User: The site on this phosphonate transport system substrate-binding protein, from the Terrabacteria group, mixes exposed loop backbone, nonpolar side chains and charges of both signs. How can an 80-residue minibinder complement such a surface?

Target: MLGRRGFLAGSAAVLAATLAACGRSSPVSSSGGSTGSSGGRGTLSIGAIPDQDPEVLQRLYGTVAGSMSAALDLDVVYQPVTDYGAAVSLFRTGDLDLVWFGGLTGVQARLQTPGAEPIAQRDIDADFHSVFVVNASTGLAPADDLTPLAPLRFTYGSETSTSGRLMPAYFLQEQGVDPQGFPGGPCFSGSHDATLALVASGTYLAGVLNEQVWTSRTADGSVDPAVVEYARTPAYHDYHWLLGPQATERLGDDLAGRLTGYFTGLPADDEVLQLFGAGSFIETEPGNYTQIEEIGRALGLVS

Starting binder: SSEEKRERHDAHQELSELAFEVLDELNKAINKASREVRRAKDSGRSRQEIREAQQRLNEARAEFQEVIDEFVKLFAELRR

Predicted structure:
């Protein structure tokens, strides 16, 4: 009752009664200046764009942090963030040392942080796709033609998502579909899982999301049968690890090589790779993201 | 039963239309707040005024997300 927002005018009373708003995510508690490094181990803070449910992210990056700590003899600590922009800002300030970015957020971070290094991507990230989904009530059959989506209430993911916003918007525009012209204007659901939920409900009749999330949720049976695949984009590079220059300065000039060796050296049956849904990590380089940078500028998503 | 399935379908469809109406209005508020941020920057307003406009935009986005989260919970309950 205290601190709730009254933005639900016209909402069902049951909806208003169930909000116990703690609307602000806990800020990153970065005490990265900790002098208490155990056993002379340096501290490496890792983060990720929040593209999935927080519980999924916590399990995934908690496991990564533990594996990295053991393998690299570092105190690796995962710091959750609440939105894609926060991940970029905290990377730029040095509050996050190593971040799992999408293609667009990685470009934004690198352009804002001179000396940042892309060090690894998954095998699937070198040939990545966005997946357009529709509610089964539309009666639409899978097709490469995106124009039937134009009259539908449509949702993207996060505004700065590569797979949930940037690349889909580009390919829609390539086919003459105004990426902002959906009925009521497009929704931005905030995450790939939220996109699936809104399409499942029929609140929005179409949406677009990350191929890996779609494949994972389909395989584990958590996708509502009302949500069906409509189309996939052409391939592009997407997710990658980006290392901040302050981490290298603090932890040694060999840090990038050590991190690259750790990721690329993971065996295919390693728990980290299983949780990432990949067969391997491979090296990457800034040139792989030139297309994303150009499209981001063209769509006004890179300043 | 067939009647129970139809009643759940009707309730689900009514909830989804309500959700769209609420989310559409909140989306319009986000768009308005976003234009206010752009206008403040283009007009050369003070850094404090730009920060205040940005804060209002951030609040509108947070409100939108809270409503999405609540509707997602309600839809999950209707399927049970």
């Amino acid at each position: 009752m205290l601190g709730r927002r009254g933005f639900l005018a016209g909402s069902a009373a049951v909806l208003a009664a169930t909000l116990a708003a703690c609307g602000r995510s806990s800020p990153v508690s970065s005490s990265g200046g900790s002098t208490g490094s155990s056993g002379g181990r340096g501290t490496l803070s890792i983060g990720a764009i929040p593209d999935q449910d927080p519980e999924v992210l916590q399990r995934l990056y908690g496991t990564v942090a533990g594996s990295m700590s053991a393998a690299l003899d570092l105190d690796v600590v995962y710091q959750p963030v609440t939105d894609y922009g926060a991940a970029v800002s905290l990377f730029r300030t040095g509050d996050l040392d190593l971040v799992w970015f999408g293609g667009l957020t990685g470009v934004q971070a690198r352009l804002q942080t001179p000396g940042a290094e892309p060090i690894a991507q998954r095998d699937i990230d070198a040939d990545f796709h966005s997946v357009f989904v529709v509610n089964a009530s539309t009666g639409l059959a899978p097709a490469d033609d995106l124009t039937p989506l134009a009259p539908l209430r449509f949702t993207y993911g996060s505004e700065t998502s590569t797979s949930g916003r940037l690349m889909p918007a580009y390919f829609l525009q390539e086919q003459g579909v105004d990426p902002q012209g959906f009925p009521g204007g497009p929704c931005f659901s905030g995450s790939h899982d939220a996109t699936l939920a809104l399409v499942a409900s029929g609140t929005y009749l179409a949406g677009v999301l990350n191929e890996q999330v779609w494949t994972s949720r389909t395989a584990d049976g958590s996708v509502d049968p009302a949500v069906v695949e409509y189309a996939r984009t052409p391939a592009y590079h997407d997710y990658h690890w980006l290392l901040g220059p302050q981490a290298t300065e603090r932890l040694g000039d060999d840090l990038a090589g050590r991190l690259t060796g750790y990721f690329t050296g993971l065996p295919a049956d390693d728990e980290v790779l299983q949780l990432f849904g990949a067969g391997s990590f491979i090296e990457t380089e800034p040139g792989n993201y030139t297309q994303i940078e150009e499209i981001g500028r063209a769509l006004g998503l890179v300043s | 039963s067939s009647e129970e399935k139809r009643e759940r379908h009707d309730a689900h469809q009514e909830l989804s239309e309500l959700a769209f109406e609420v989310l559409d209005e909140l989306n319009k508020a986000i768009n308005k707040a976003s234009r206010e941020v752009r206008r403040a920057k283009d007009s050369g307003r003070s850094r404090q005024e730009i920060r205040e406009a940005q804060q209002r935009l951030n609040e509108a986005r947070a409100e939108f997300q809270e409503v999405i989260d609540e509707f997602v919970k309600l839809f999950a309950e209707l399927r049970r």

Expert: Its two helices must fit the site in shape and charge, and compensate for the water they displace. All structures and binding changes here are predictions, not measurements. Each variant is compared with the parent, the best binder so far.

User: Binder S16, in helix 1, grazes target S201, G202 and T203, while V72, in helix 2, rests on target A197. Would S16A with V72I bind any differently from the parent?

Expert: Yes, S16->A with V72->I is predicted to bind more strongly, and becomes the parent. A16 keeps the same light contacts and I72 also reaches target A194, though binder L18 leaves target A12. Alanine may steady the helix while isoleucine covers more nonpolar surface.

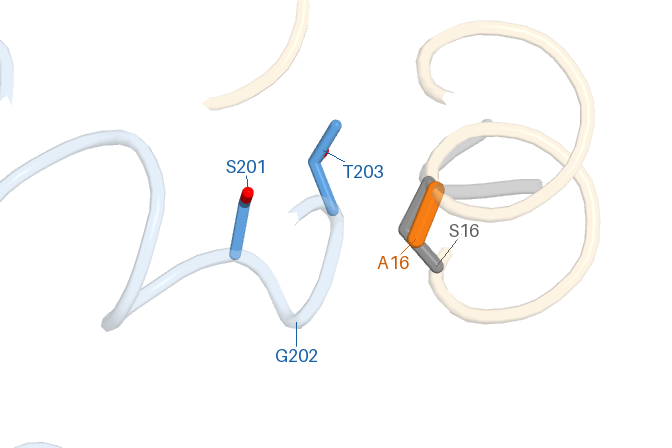
S16->A beside target S201, G202 and T203, with the old side chain gray, the new orange and target residues blue. Each close-up shows one of several predicted models, with close polar atoms joined by dashes; only those that persist from model to model count as bonds in the text.

User: Binder E17 forms a salt bridge with target R153, as does binder R79 with target D224. True or false: E17->K with R79->S binds about as well as the parent.

Expert: False; predicted binding is worse. The binder shifts, and neither new residue holds a contact. Lost charge pairing is the likely cost, though the mutations may contribute unequally.

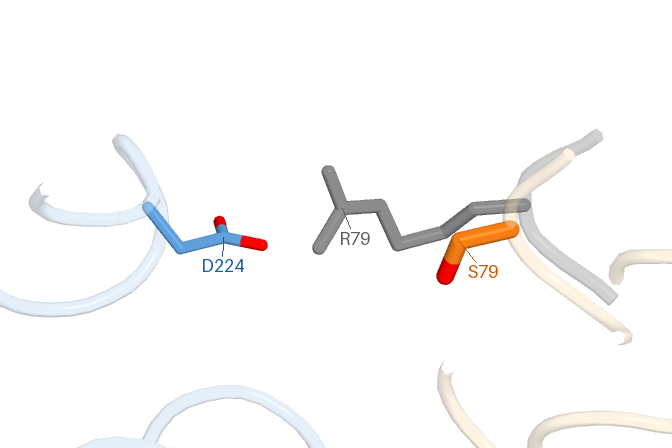
R79->S with target D224.

User: Binder L23 brushes target L198, T203 and Y204, and F75 lies against target S201. How do L23->V and F75->H affect the thermodynamic favorability of binding?

Expert: It goes down in the prediction. V23 meets target Y204, and H75 target A200 and S201. The binder settles differently, gaining some contacts but losing those from A19 to target T203 and from Q65 and I68 to target S189. The exchange may be a poor one.

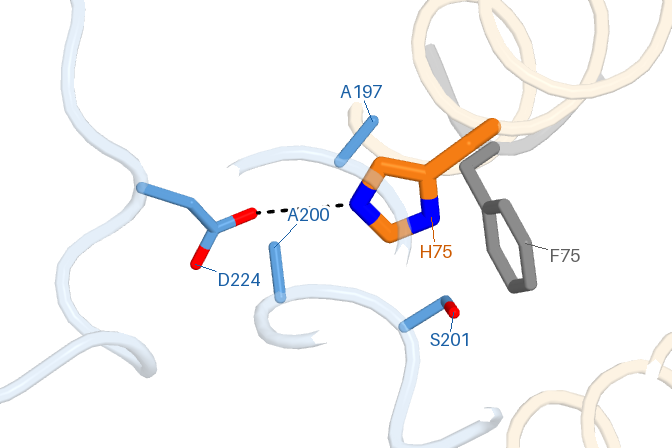
F75->H near target A197, A200, S201 and D224, with the old binder overlaid on the new pose.

User: Binder I72 covers target A194 and A197, and R79 pairs with target D224. Sort I72->P with R79->I: stronger binder, weaker binder or no change?

Expert: A far weaker binder is predicted. Neither replacement holds a contact, and binder H12, Q65 and I68 lose contacts too. Proline lacks the backbone NH that a helix needs, so it probably distorts helix 2.

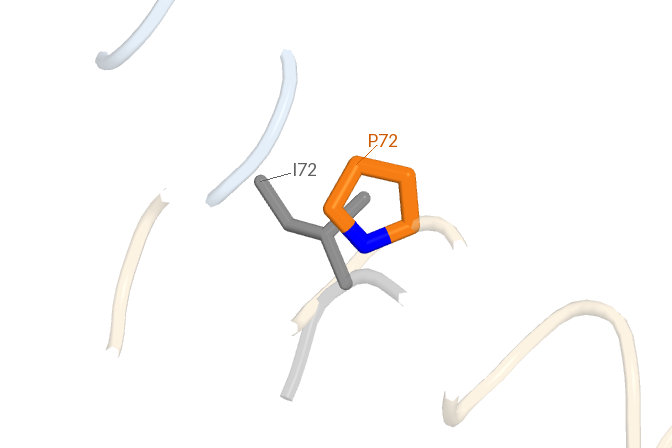
I72->P, with the old binder overlaid on the new pose.

User: Binder L18 and S34, in helix 1, have no stable target partners. Tell me whether L18->Y with S34->K binds better or worse.

Expert: Better, as modelled, and both mutations carry forward. In a shifted pose, Y18 skims target L8 and K34 forms a salt bridge with target E159. The charge pair seems the likelier cause, although it is not tested alone.

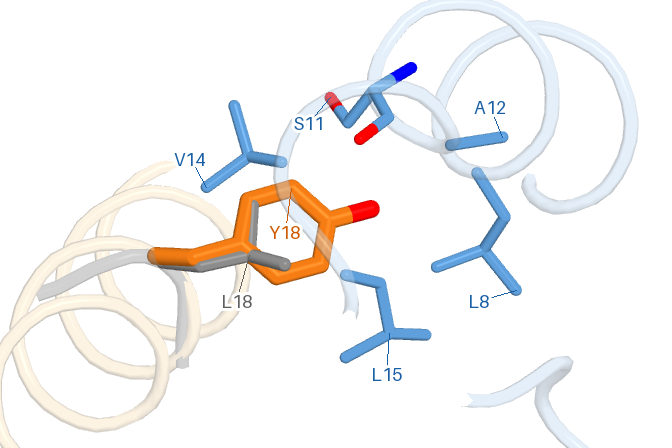
L18->Y near target L8, S11, A12, V14 and L15, with the old binder overlaid on the new pose.

User: Binder H12 leans on target S201 and hydrogen-bonds to its backbone, while D24 grazes target G184 and Y204. How do H12->N and D24->V look for binding?

Expert: Promising: predicted binding improves, making this the parent. N12 keeps the hydrogen bond and V24 settles against target G184, although binder A19 leaves target T203 and I68 leaves target L198. Valine probably costs less to remove from water than a charged aspartate.

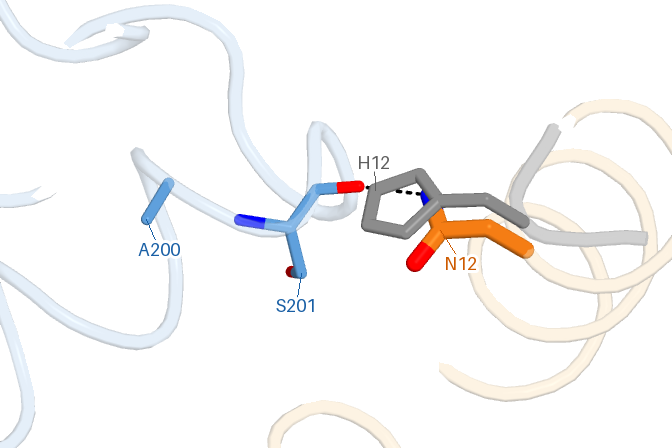
H12->N with target A200 and S201.

User: Binder R35, in helix 1, and E63, in helix 2, make no lasting target contact. Would R35->Q with E63->L bind any differently?

Expert: No, predicted binding is essentially unchanged, so the parent stays. The pose moves, but neither replacement engages the target, which probably explains the indifference.

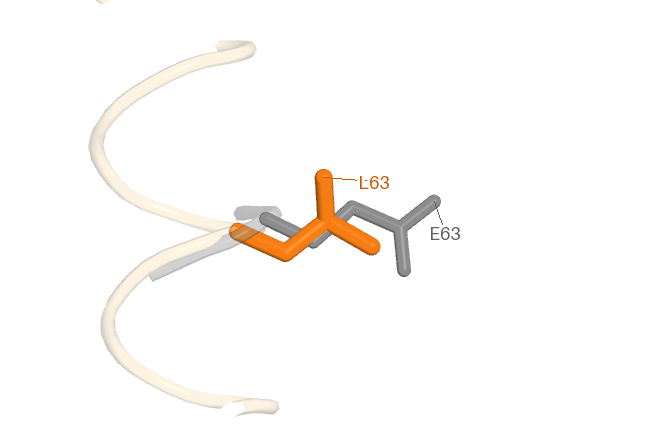
E63->L in close-up.

User: Binder F20 nestles against target R153 and Y204, and K34 pairs with target E159. True or false: F20->R with K34->E binds about as well as the parent.

Expert: False; predicted binding is far worse. No reliable pose emerges, so the new contacts are unknown. Judging from the parent, each mutation would bring like charges together, and the aromatic packing would be lost.

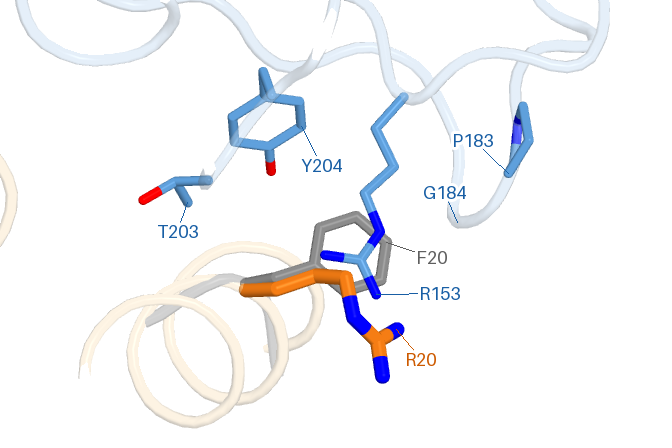
F20->R overlaid on the parent's pose, near target R153, P183, G184, T203 and Y204.

User: Binder E63 and V67, in helix 2, lack steady target partners. How do E63->L and V67->T affect the favorability of binding?

Expert: It is about unaffected in the prediction, and neither is kept. The binder shifts so that L63 rests on target L19 and T67 brushes it. That residue lies outside the main site, where contact apparently adds little.

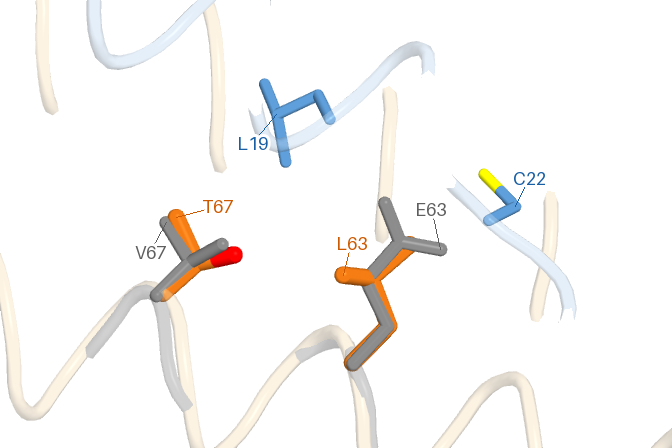
E63->L and V67->T near target L19 and C22, with the old binder overlaid on the new pose.

User: Binder F20 sits against target R153 and Y204, and I68 against target S189. Where does F20->Q with I68->N belong: stronger, weaker or unchanged?

Expert: Much weaker, by prediction, and the binder cannot be placed with confidence. Polar amides probably substitute poorly for this nonpolar packing, but the loss cannot be assigned to either mutation alone.

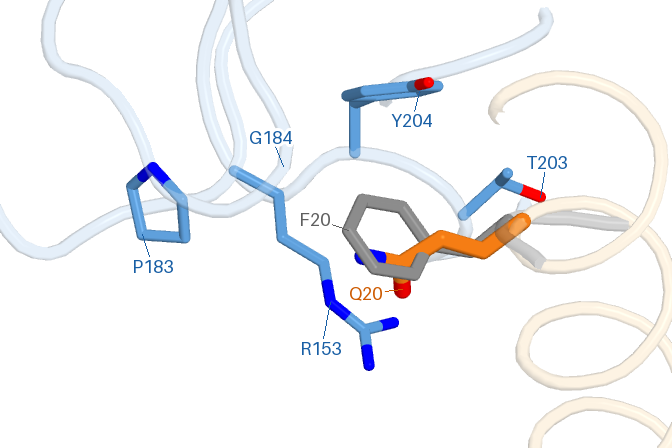
F20->Q overlaid on the parent's pose, near target R153, P183, G184, T203 and Y204.

User: Binder A16 lightly touches target R153 and S201 through T203, while K34 pairs with target E159. Is A16->R with K34->S better or worse for binding?

Expert: Worse, as computed. R16 presses against target S201 through T203, S34 has no partner, and binder N12 loses its hydrogen bond. The missing salt bridge may hurt, and the bulky arginine may displace helix 1.

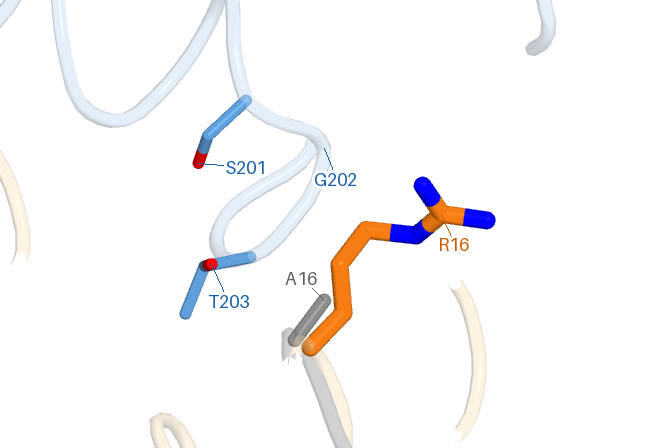
A16->R near target S201, G202 and T203, with the old binder overlaid on the new pose.

User: Binder L74 and L78, late in helix 2, have no persistent target contacts. How do L74->Q and L78->I look?

Expert: Unremarkable, with predicted binding about unchanged and the parent retained. In a shifted pose, Q74 meets target L2 while I78 stays free. Both positions seem peripheral.

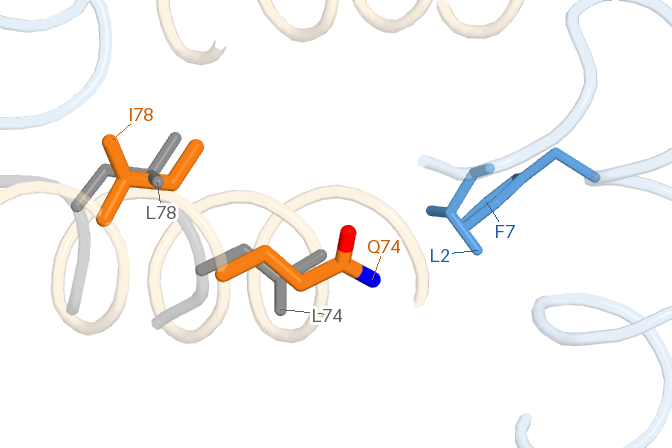
L74->Q and L78->I near target L2 and F7, with the old binder overlaid on the new pose.

User: Binder F20 contacts target R153 and Y204, and F75 target S201. Would F20->Y with F75->L bind any differently?

Expert: No, essentially the same binding is expected, and the parent stays. Both keep their partners, Y20 adds a hydrogen bond to the backbone of target P183, and some packing appears elsewhere. Preserving the ring at 20 and a nonpolar group at 75 may suffice; the added contacts bring no evident gain.

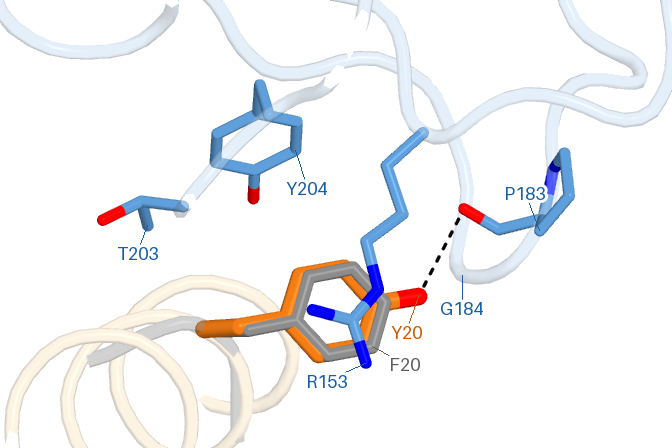
F20->Y near target R153, P183, G184, T203 and Y204, with the old binder overlaid on the new pose.

User: Binder L23 skims target L198, T203 and Y204, and I72 covers target A194 and A197. True or false: L23->E with I72->F binds about like the parent.

Expert: False; modelled binding is worse. E23 hydrogen-bonds to target Y204, and F72 lies on target A197 and L198. However, binder E17 loses its bridge to target R153, and I68 leaves target S189. The larger ring may push the binder aside, and burying glutamate may be costly.

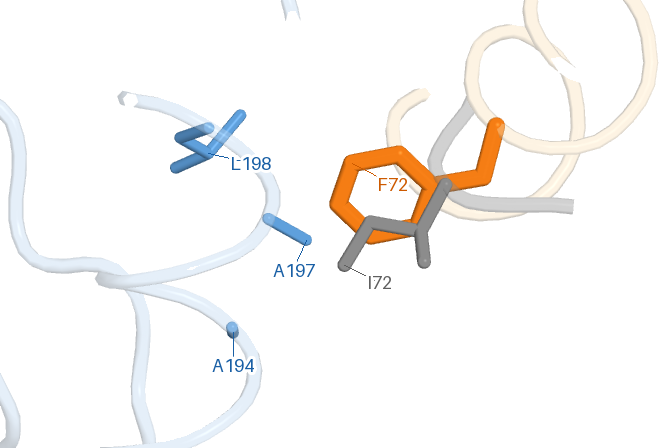
I72->F with target A194, A197 and L198.

User: Binder N12 hydrogen-bonds to the backbone of target S201, and K34 pairs with target E159. What do N12->R and K34->F do to the favorability of binding?

Expert: It is predicted to fall. The pose shifts and neither replacement finds a stable partner, suggesting that the lost polar interactions are useful.

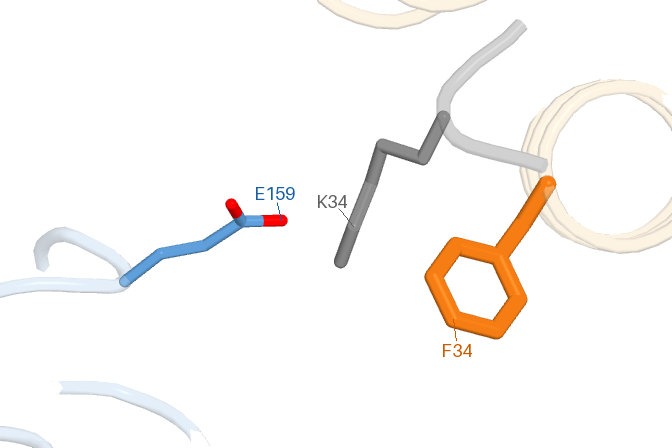
K34->F with target E159.

User: Binder F20 rests on target R153 and Y204, and R79 pairs with target D224. Sort F20->W with R79->E: stronger, weaker or no change?

Expert: No appreciable change is predicted, so neither is kept. W20 retains the packing and adds target P183, while E79 sits near the like-charged target D224. The larger ring may offset repulsion, or that salt bridge may matter little.

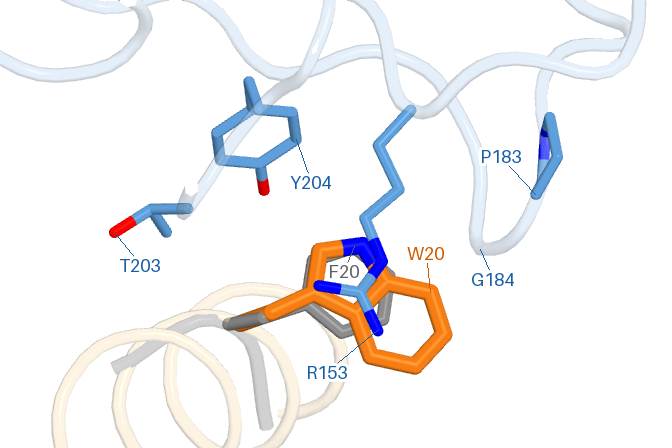
F20->W with target R153, P183, G184, T203 and Y204.

User: Which design comes out best?

Expert: The one carrying S16->A, V72->I, L18->Y, S34->K, H12->N and D24->V. It is predicted to bind far better than the start, with a confidently modelled interface.

Final binder: SSEEKRERHDANQELAEYAFEVLVELNKAINKAKREVRRAKDSGRSRQEIREAQQRLNEARAEFQEVIDEFIKLFAELRR

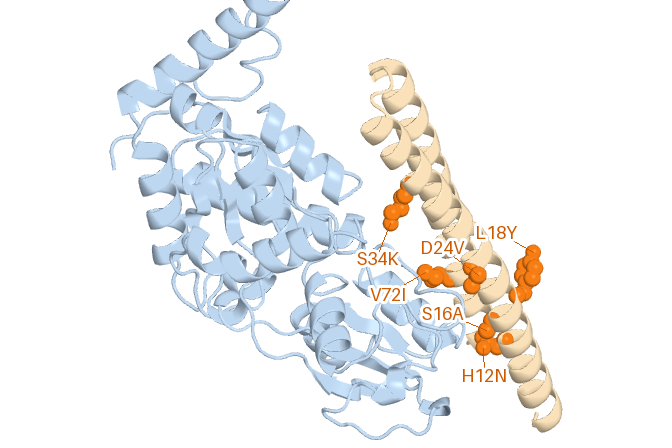
The final complex, with the target pale blue, the binder pale orange and side chains that differ from the start as orange spheres.

User: What does this target want from a binder?

Expert: The predictions favor an aromatic ring at binder position 20 against target R153 and Y204, with F, Y and W all apparently tolerated. Nonpolar packing supports it: binder V24 on target G184, F64 on target C187, I68 on target S189, I72 on target A194 and A197, and F or L at 75 on target S201.

They also favor a hydrogen bond from binder N12 to the backbone of target S201, an acid at 17 for target R153, and lysine at 34 for target E159, which binder R61 also pairs with. The value of binder R79 pairing with target D224 is less certain.

Because the mutations come in pairs, these individual preferences are inferences. The predictions argue against proline in helix 2, replacing the nonpolar residues at 20 and 68 with strongly polar ones, extra bulk at 16 or 72, and giving up the charge pairs at 17 and 34.